Nanobody variants against a bacterial STAS domain-containing protein

Target sequence: MFEVEALVAKNRLVVRLWGDLTADEARRVGDAAVAAIDRLRPRFDLLSDLKGVTSLCSESTVQMRRIMEAAKARGFRRVVRVVGRSAEAALVFERTSREMGYDAYLAFSLEEAERLLDVGAP

Starting nanobody sequence: EVQLVESGGRLVRTGGSLRLSCAASGSILNFAQIGWFRQAPGKEREVVALIRRDDGSPWHADFVKGRFTISRDNAKNTVYLQMNSLKPEDTAVYYCAAYGSDDPQYYWGQGTQVTVSS

The predicted pose of the binder on its target:
Amino acid sequence: MFEVEALVAKNRLVVRLWGDLTADEARRVGDAAVAAIDRLRPRFDLLSDLKGVTSLCSESTVQMRRIMEAAKARGFRRVVRVVGRSAEAALVFERTSREMGYDAYLAFSLEEAERLLDVGAP
Amino acid sequence: EVQLVESGGRLVRTGGSLRLSCAASGSILNFAQIGWFRQAPGKEREVVALIRRDDGSPWHADFVKGRFTISRDNAKNTVYLQMNSLKPEDTAVYYCAAYGSDDPQYYWGQGTQVTVSS
């Protein structure tokens, strides 16, 4: 399951994933996130809430790369990733971010992620 | 310039204990978070434990919960990893890493080798 939201007033993309993410859901996340980026200004933040994820598929990595390619083209400021129970999900996303040349801040709760981004907002 | 220097890695037996230290060149309160990652040969680097600046709350990965404990000493600008009940699977290079408050990237130490023998 997923939610994707462009918080235009905060210049923030929010992606929330939970449960077992299917390939079709991963593609829909990619579509929604790329569309949401078009509604944001350069130097937007990306908040990725993975706390509820139990499993991912290989398509999740493909769509993450697609989203981050679009985010780089628009010009993002930083990524905050809320980590949870699945060490494998965190590992996959950390590996992918290293390969793409950016670092995500690892938050332990959505509230922590929001506090960090609200203080550091442009 | 940020410098992080790890120390304390060595060879220990299964079931043994070890404490790693990470000395920062400046105040550790200048970082949004600081902690430990590890990389075993042929494996991806993985987060082990982190501590937040704001409230000092620790976070530990599930694979080390109950065995490893992160802590900090703000006066000494040092972060520690106490490792108990060590297993051969814990063999890795352990890296200290800190995330900048105003600079959104991790800064890395050079790493310290931990080897756990059967």

The site on the STAS domain-containing protein centred on a strand bearing Y105 and L106, flanked by loop residues D103, A104 and F108, with helices and the strand residue R78 nearby. Initially, binder A32, Q33 and Y99 lay against target Y105, binder L50, R52 and W59 gathered around target F108, and binder Y106 met target D103. In the binder framework, V47 touched target L106, E46 touched target L91, and E44 paired with target R95 and R98.

All structures, gains, losses and neutral effects described here were computed, not measured. Each variant was made from and compared with the best design so far, called the reference.

With L to W at position 50, in CDR2, the binder's affinity was predicted to fall. The leucine had rested against target L106 and F108, whereas the tryptophan variant could not be placed reliably. The large indole probably did not fit the space beside these two hydrophobic residues.

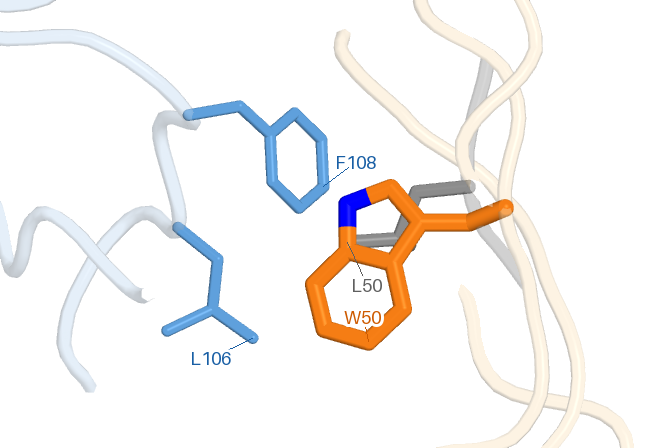
L to W at binder position 50, with the old side chain in gray, the new one in orange, and target L106 and F108 in blue. Each close-up shows one of several predicted models, with close polar atoms joined by dashes; the text goes by what most predictions agree on, which may be fewer bonds.

Carrying W to Y at position 59, in CDR2, the modelled complex appeared more stable than the reference. Both rings lay against target F108, and the only new interaction was an unfavorable approach of binder R45 to target R98. The contacts did not explain the gain, though the smaller ring may have fitted better. This variant became the reference.

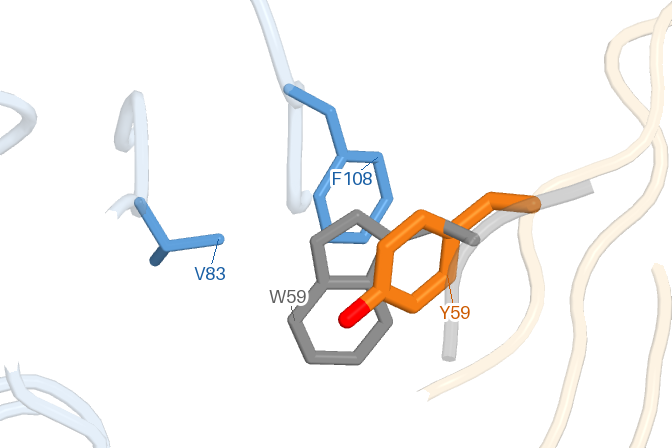
W to Y at binder position 59, with target V83 and F108.

For R to D at position 52, in CDR2, predicted binding was about on par with the reference. Arginine had formed a salt bridge with target E112. Aspartate faced that like charge, but paired with target R115 and hydrogen-bonded to target Y105, while binder Y106 gained a hydrogen bond to the target L106 backbone. These changes seemed to cancel, and arginine was kept.

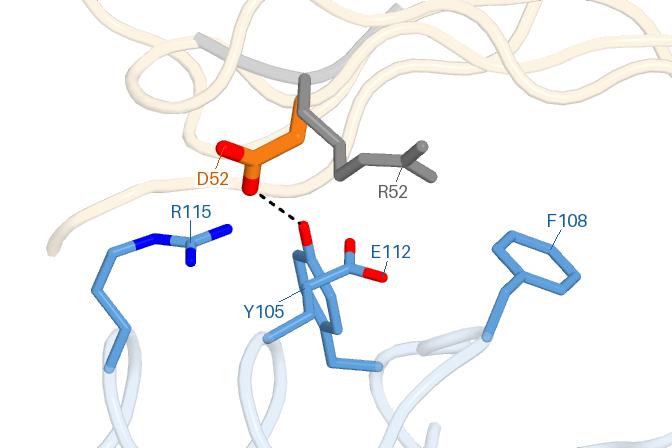
R to D at binder position 52, with target Y105, F108, E112 and R115.

The variant with Q to G at position 33, in CDR1, registered a large loss in computed affinity. Glutamine had lain against target Y105 and hydrogen-bonded to both that residue and the target L106 backbone. With glycine, no dependable binding mode emerged, plausibly because removing the side chain left a gap over the strand.

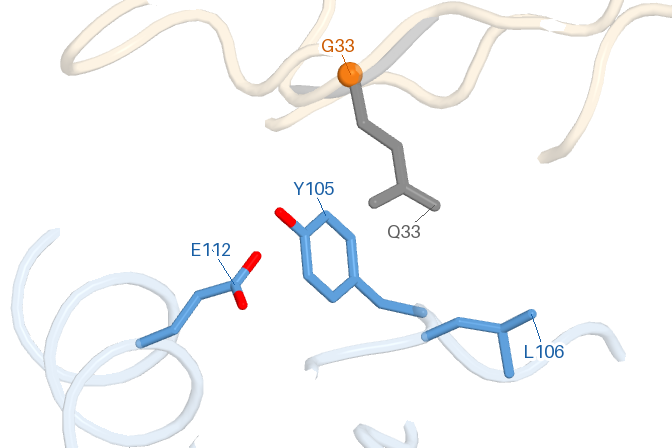
Q to G at binder position 33, overlaid on the reference pose, with target Y105, L106 and E112.

The variant with A to L at position 32, in CDR1, showed better predicted binding. Alanine had reached only target Y105. Leucine kept that contact and extended to target L116 on a helix, probably burying more hydrophobic surface. The mutation joined Y59 in the reference.

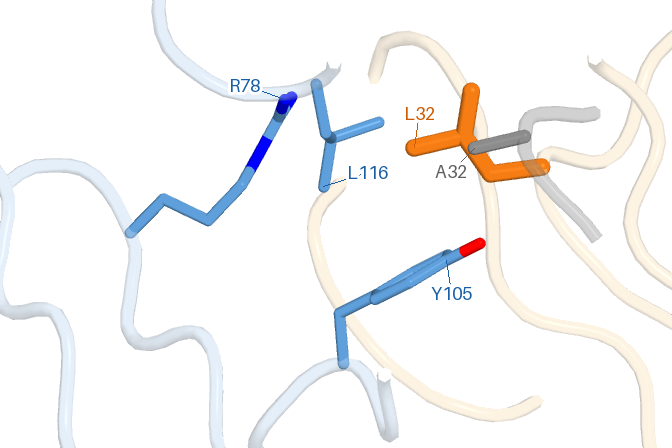
A to L at binder position 32, with target R78, Y105 and L116.

With Q to N at position 33, affinity was expected to hold roughly steady. The shorter amide still touched target Y105 but lost the hydrogen bond to the target L106 backbone. Elsewhere, binder D54 paired with target R115, binder Q105 met target D103, and binder L50 left target L106. The hydrogen bond thus seemed dispensable or replaceable. The reference kept glutamine.

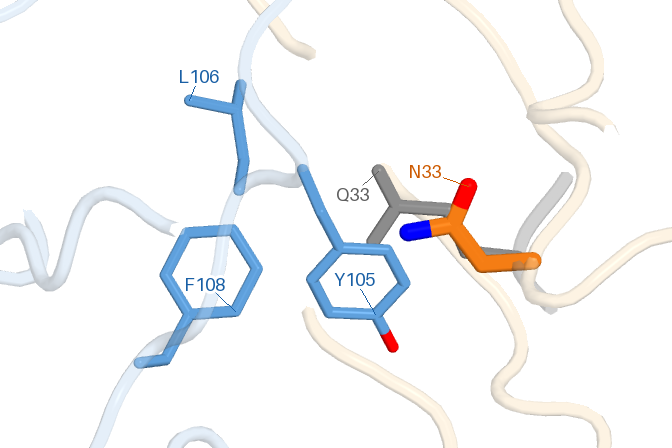
Q to N at binder position 33, with target Y105, L106 and F108.

Carrying Y to G at position 99, in CDR3, the complex was predicted to be far less stable than the reference. Tyrosine had spanned target D103, A104 and Y105 and hydrogen-bonded to the D103 backbone. The glycine variant had no trustworthy placement, likely reflecting the loss of that broad contact and a more flexible loop.

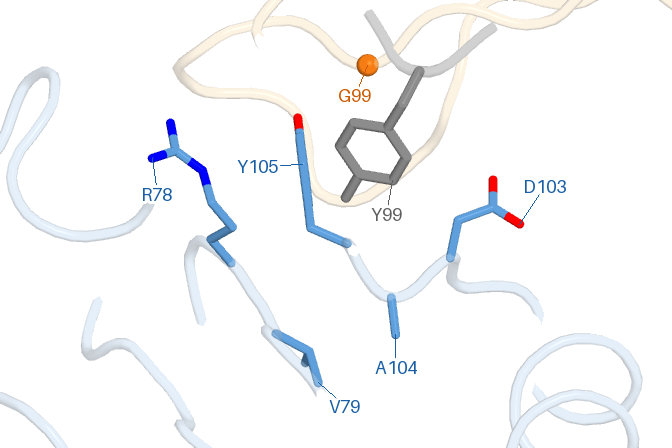
Y to G at binder position 99, with target R78, V79, D103, A104 and Y105.

For Q to M at position 33, computed binding was far weaker than that of the reference. Methionine touched target Y105 and L106 but made no hydrogen bond. Asparagine had lost the same bond at no clear cost, so that loss alone was an insufficient explanation. A polar amide may have suited this spot near the target backbone better than a hydrophobic chain.

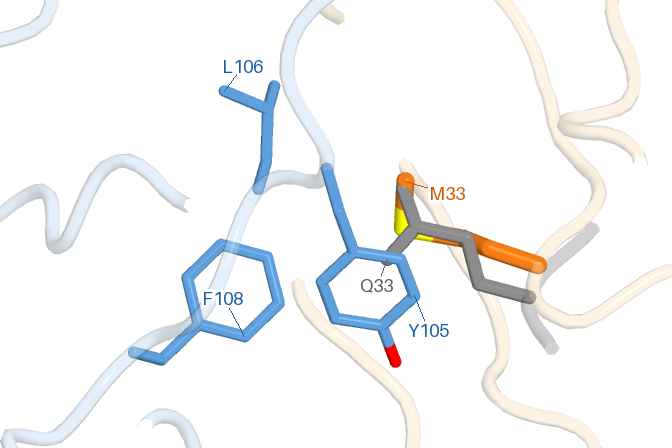
Q to M at binder position 33, with target Y105, L106 and F108.

The variant with L to V at position 32 gave a loss in predicted affinity. Valine still reached target Y105 and L116, but binder L50 lost contact with target L106, as did binder Y99 with target A104. Binder K65 also neared the like-charged target R85. The shorter, beta-branched side chain may have shifted the binder, at a cost that a new hydrogen bond from binder Y106 to the target L106 backbone did not repay.

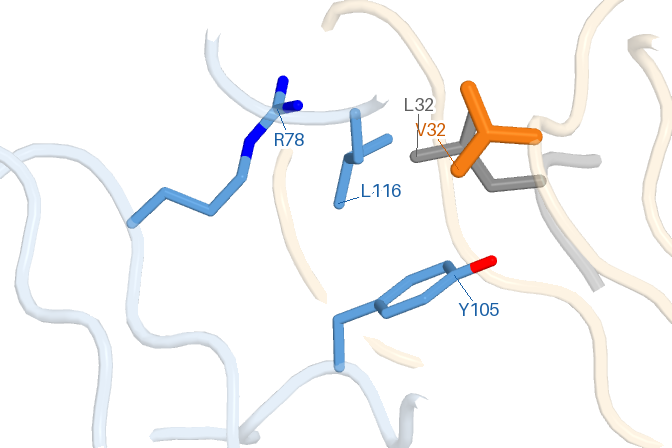
L to V at binder position 32, with target R78, Y105 and L116.

The variant with R to F at position 52 showed much poorer modelled binding. Phenylalanine could not replace the salt bridge to target E112, and the arrangement of the complex became uncertain. Since aspartate had been tolerated, the likely problem was a bulky nonpolar ring facing the charged target pair E112 and R115.

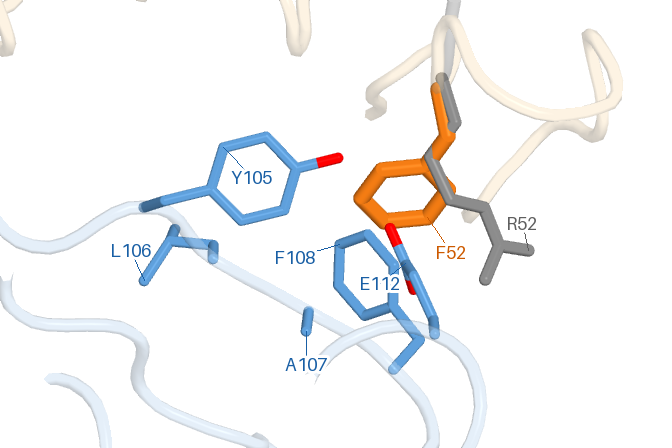
R to F at binder position 52, overlaid on the reference pose, with target Y105, L106, A107, F108 and E112.

With Q to F at position 33, affinity was predicted to fall sharply. Glutamine had contacted target Y105 and the L106 backbone, but no reliable complex was obtained with phenylalanine. As with methionine, a hydrophobic group seemed a poor substitute for the amide, and the ring may also have crowded the strand.

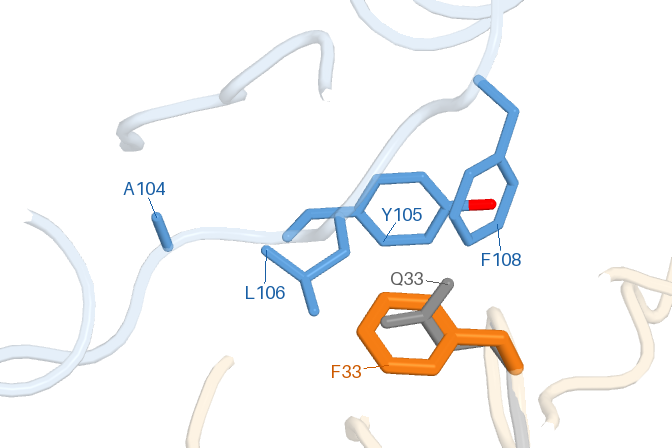
Q to F at binder position 33, overlaid on the reference pose, with target A104, Y105, L106 and F108.

Carrying Q to G at position 33, this time alongside binder L32, the modelled complex appeared far less stable than the reference. Again the binder could not be positioned with confidence. The neighboring leucine apparently did not make up for glutamine's contacts with target Y105 and L106.

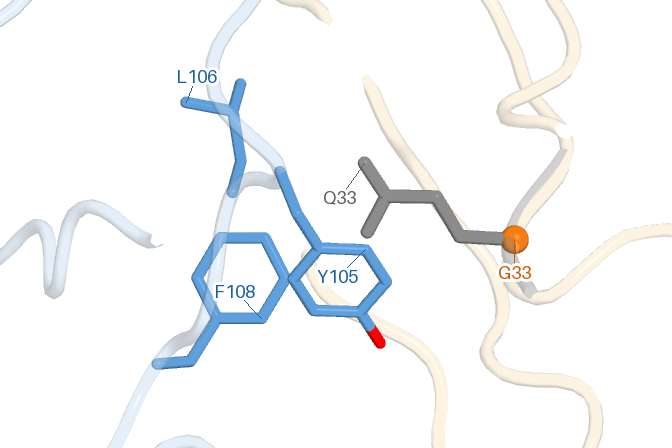
Q to G at position 33 of the L32 binder, overlaid on the reference pose, with target Y105, L106 and F108.

For Y to D at binder position 106, in CDR3, predicted binding was far weaker than that of the reference. Tyrosine had leaned on target D103 and hydrogen-bonded to it through its own backbone. The variant yielded no convincing bound structure, plausibly because the new carboxylate repelled target D103.

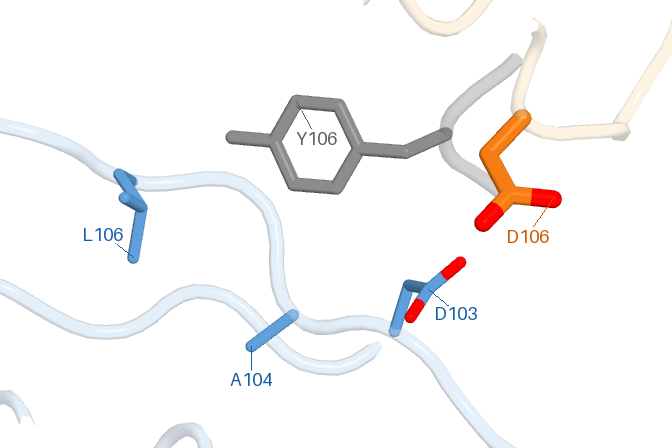
Y to D at binder position 106, overlaid on the reference pose, with target D103, A104 and L106.

The variant with R to N at position 52 registered a loss in computed affinity. Hydrogen bonds to target Y105 and E112 replaced the salt bridge, and binder L32 lost touch with target L116. Arginine and aspartate had each found an oppositely charged partner, which suggested that neutral hydrogen bonds were only a partial substitute.

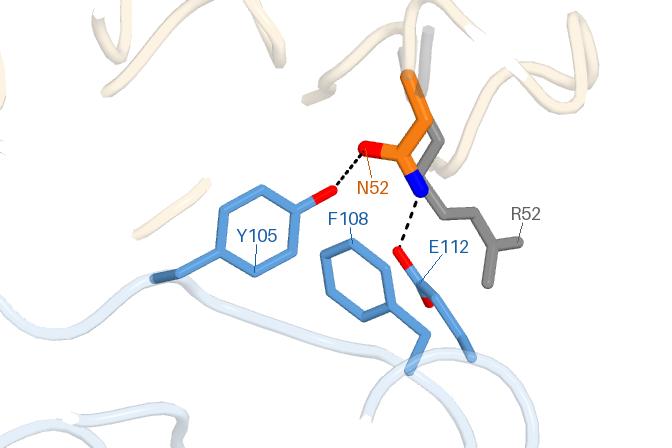
R to N at binder position 52, with target Y105, F108 and E112.

The variant with S to P at position 101, in CDR3, showed better predicted binding. The serine backbone had hydrogen-bonded to target R78, which proline only grazed. However, binder Y99 gained a hydrogen bond to the target Y105 backbone, binder P104 and target D103 formed one between their backbones, and binder D54 paired with target R115. Binder L32, E44 and L50 lost their contacts with target L116, R98 and L106, respectively. Proline restricts backbone rotation and may have held CDR3 in a shape that suited the target. The mutation was carried forward.

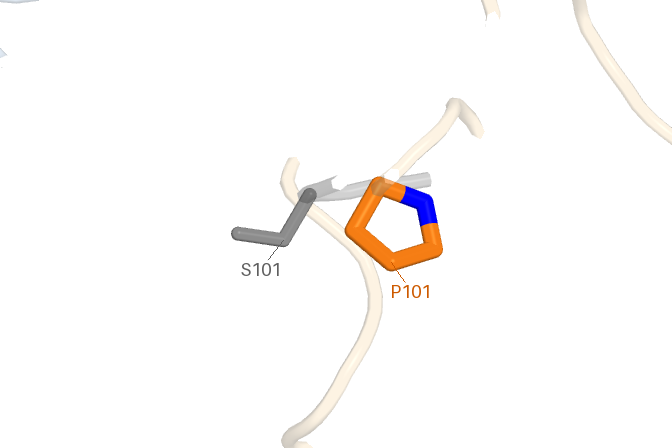
S to P at binder position 101, with no target residue near enough to be drawn.

With Y to S at binder position 106, affinity was expected to fall. Serine kept the contact and backbone hydrogen bond with target D103, and binder P104 reached target Y102. However, binder Y99 lost its hydrogen bond to the target D103 backbone, binder D54 lost its salt bridge to target R115, and binder R52 no longer nestled against target E112. The tyrosine ring may have helped keep the wider interface aligned, and it was retained.

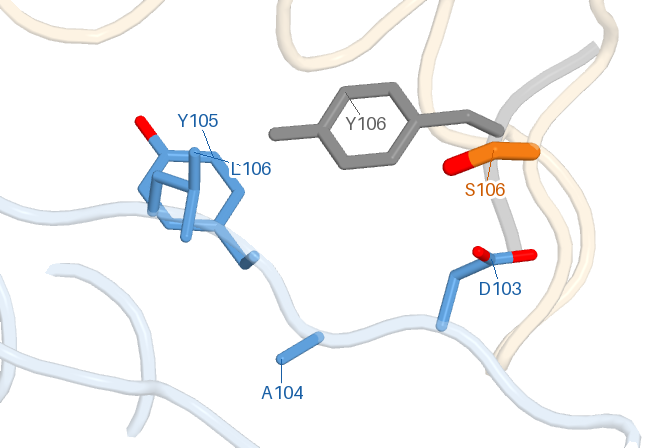
Y to S at binder position 106, with target D103, A104, Y105 and L106.

The best design combined A to L at position 32, W to Y at position 59 and S to P at position 101. It was predicted to bind far better than the starting nanobody, with a confidently modelled interface.

Final sequence: EVQLVESGGRLVRTGGSLRLSCAASGSILNFLQIGWFRQAPGKEREVVALIRRDDGSPYHADFVKGRFTISRDNAKNTVYLQMNSLKPEDTAVYYCAAYGPDDPQYYWGQGTQVTVSS

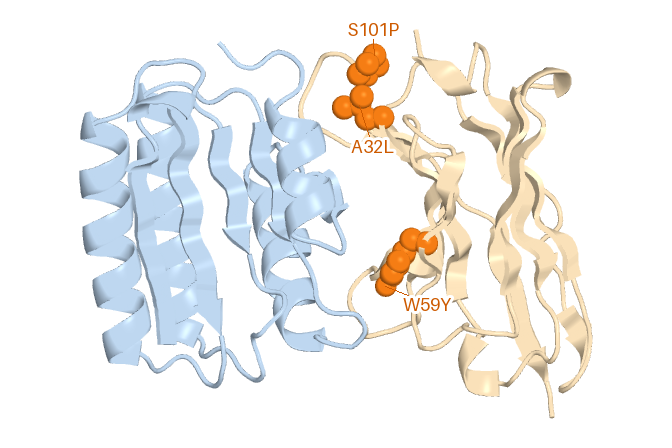
The whole final complex, with the target in pale blue, the binder in pale orange and the side chains that differ from the start as orange spheres.

Overall, the predictions favored a binder that covered the target from D103 to F108 and paired charges with the adjoining helices. In CDR3 they favored tyrosines at binder positions 99 and 106 around target D103, with proline at 101. Beside target Y105, they preferred leucine to alanine or valine at binder position 32, and an amide, glutamine or asparagine, at 33. Against target F108, leucine at binder position 50 and tyrosine at 59 each did better than tryptophan. Binder position 52 did best with a charge able to pair with target E112 or R115. Framework salt bridges from binder E44 and D62 to target R95 and R85 were present, but neither position was varied. The binder substitutions most strongly disfavored were glycine at 33 or 99, methionine or phenylalanine at 33, phenylalanine at 52 and aspartate at 106.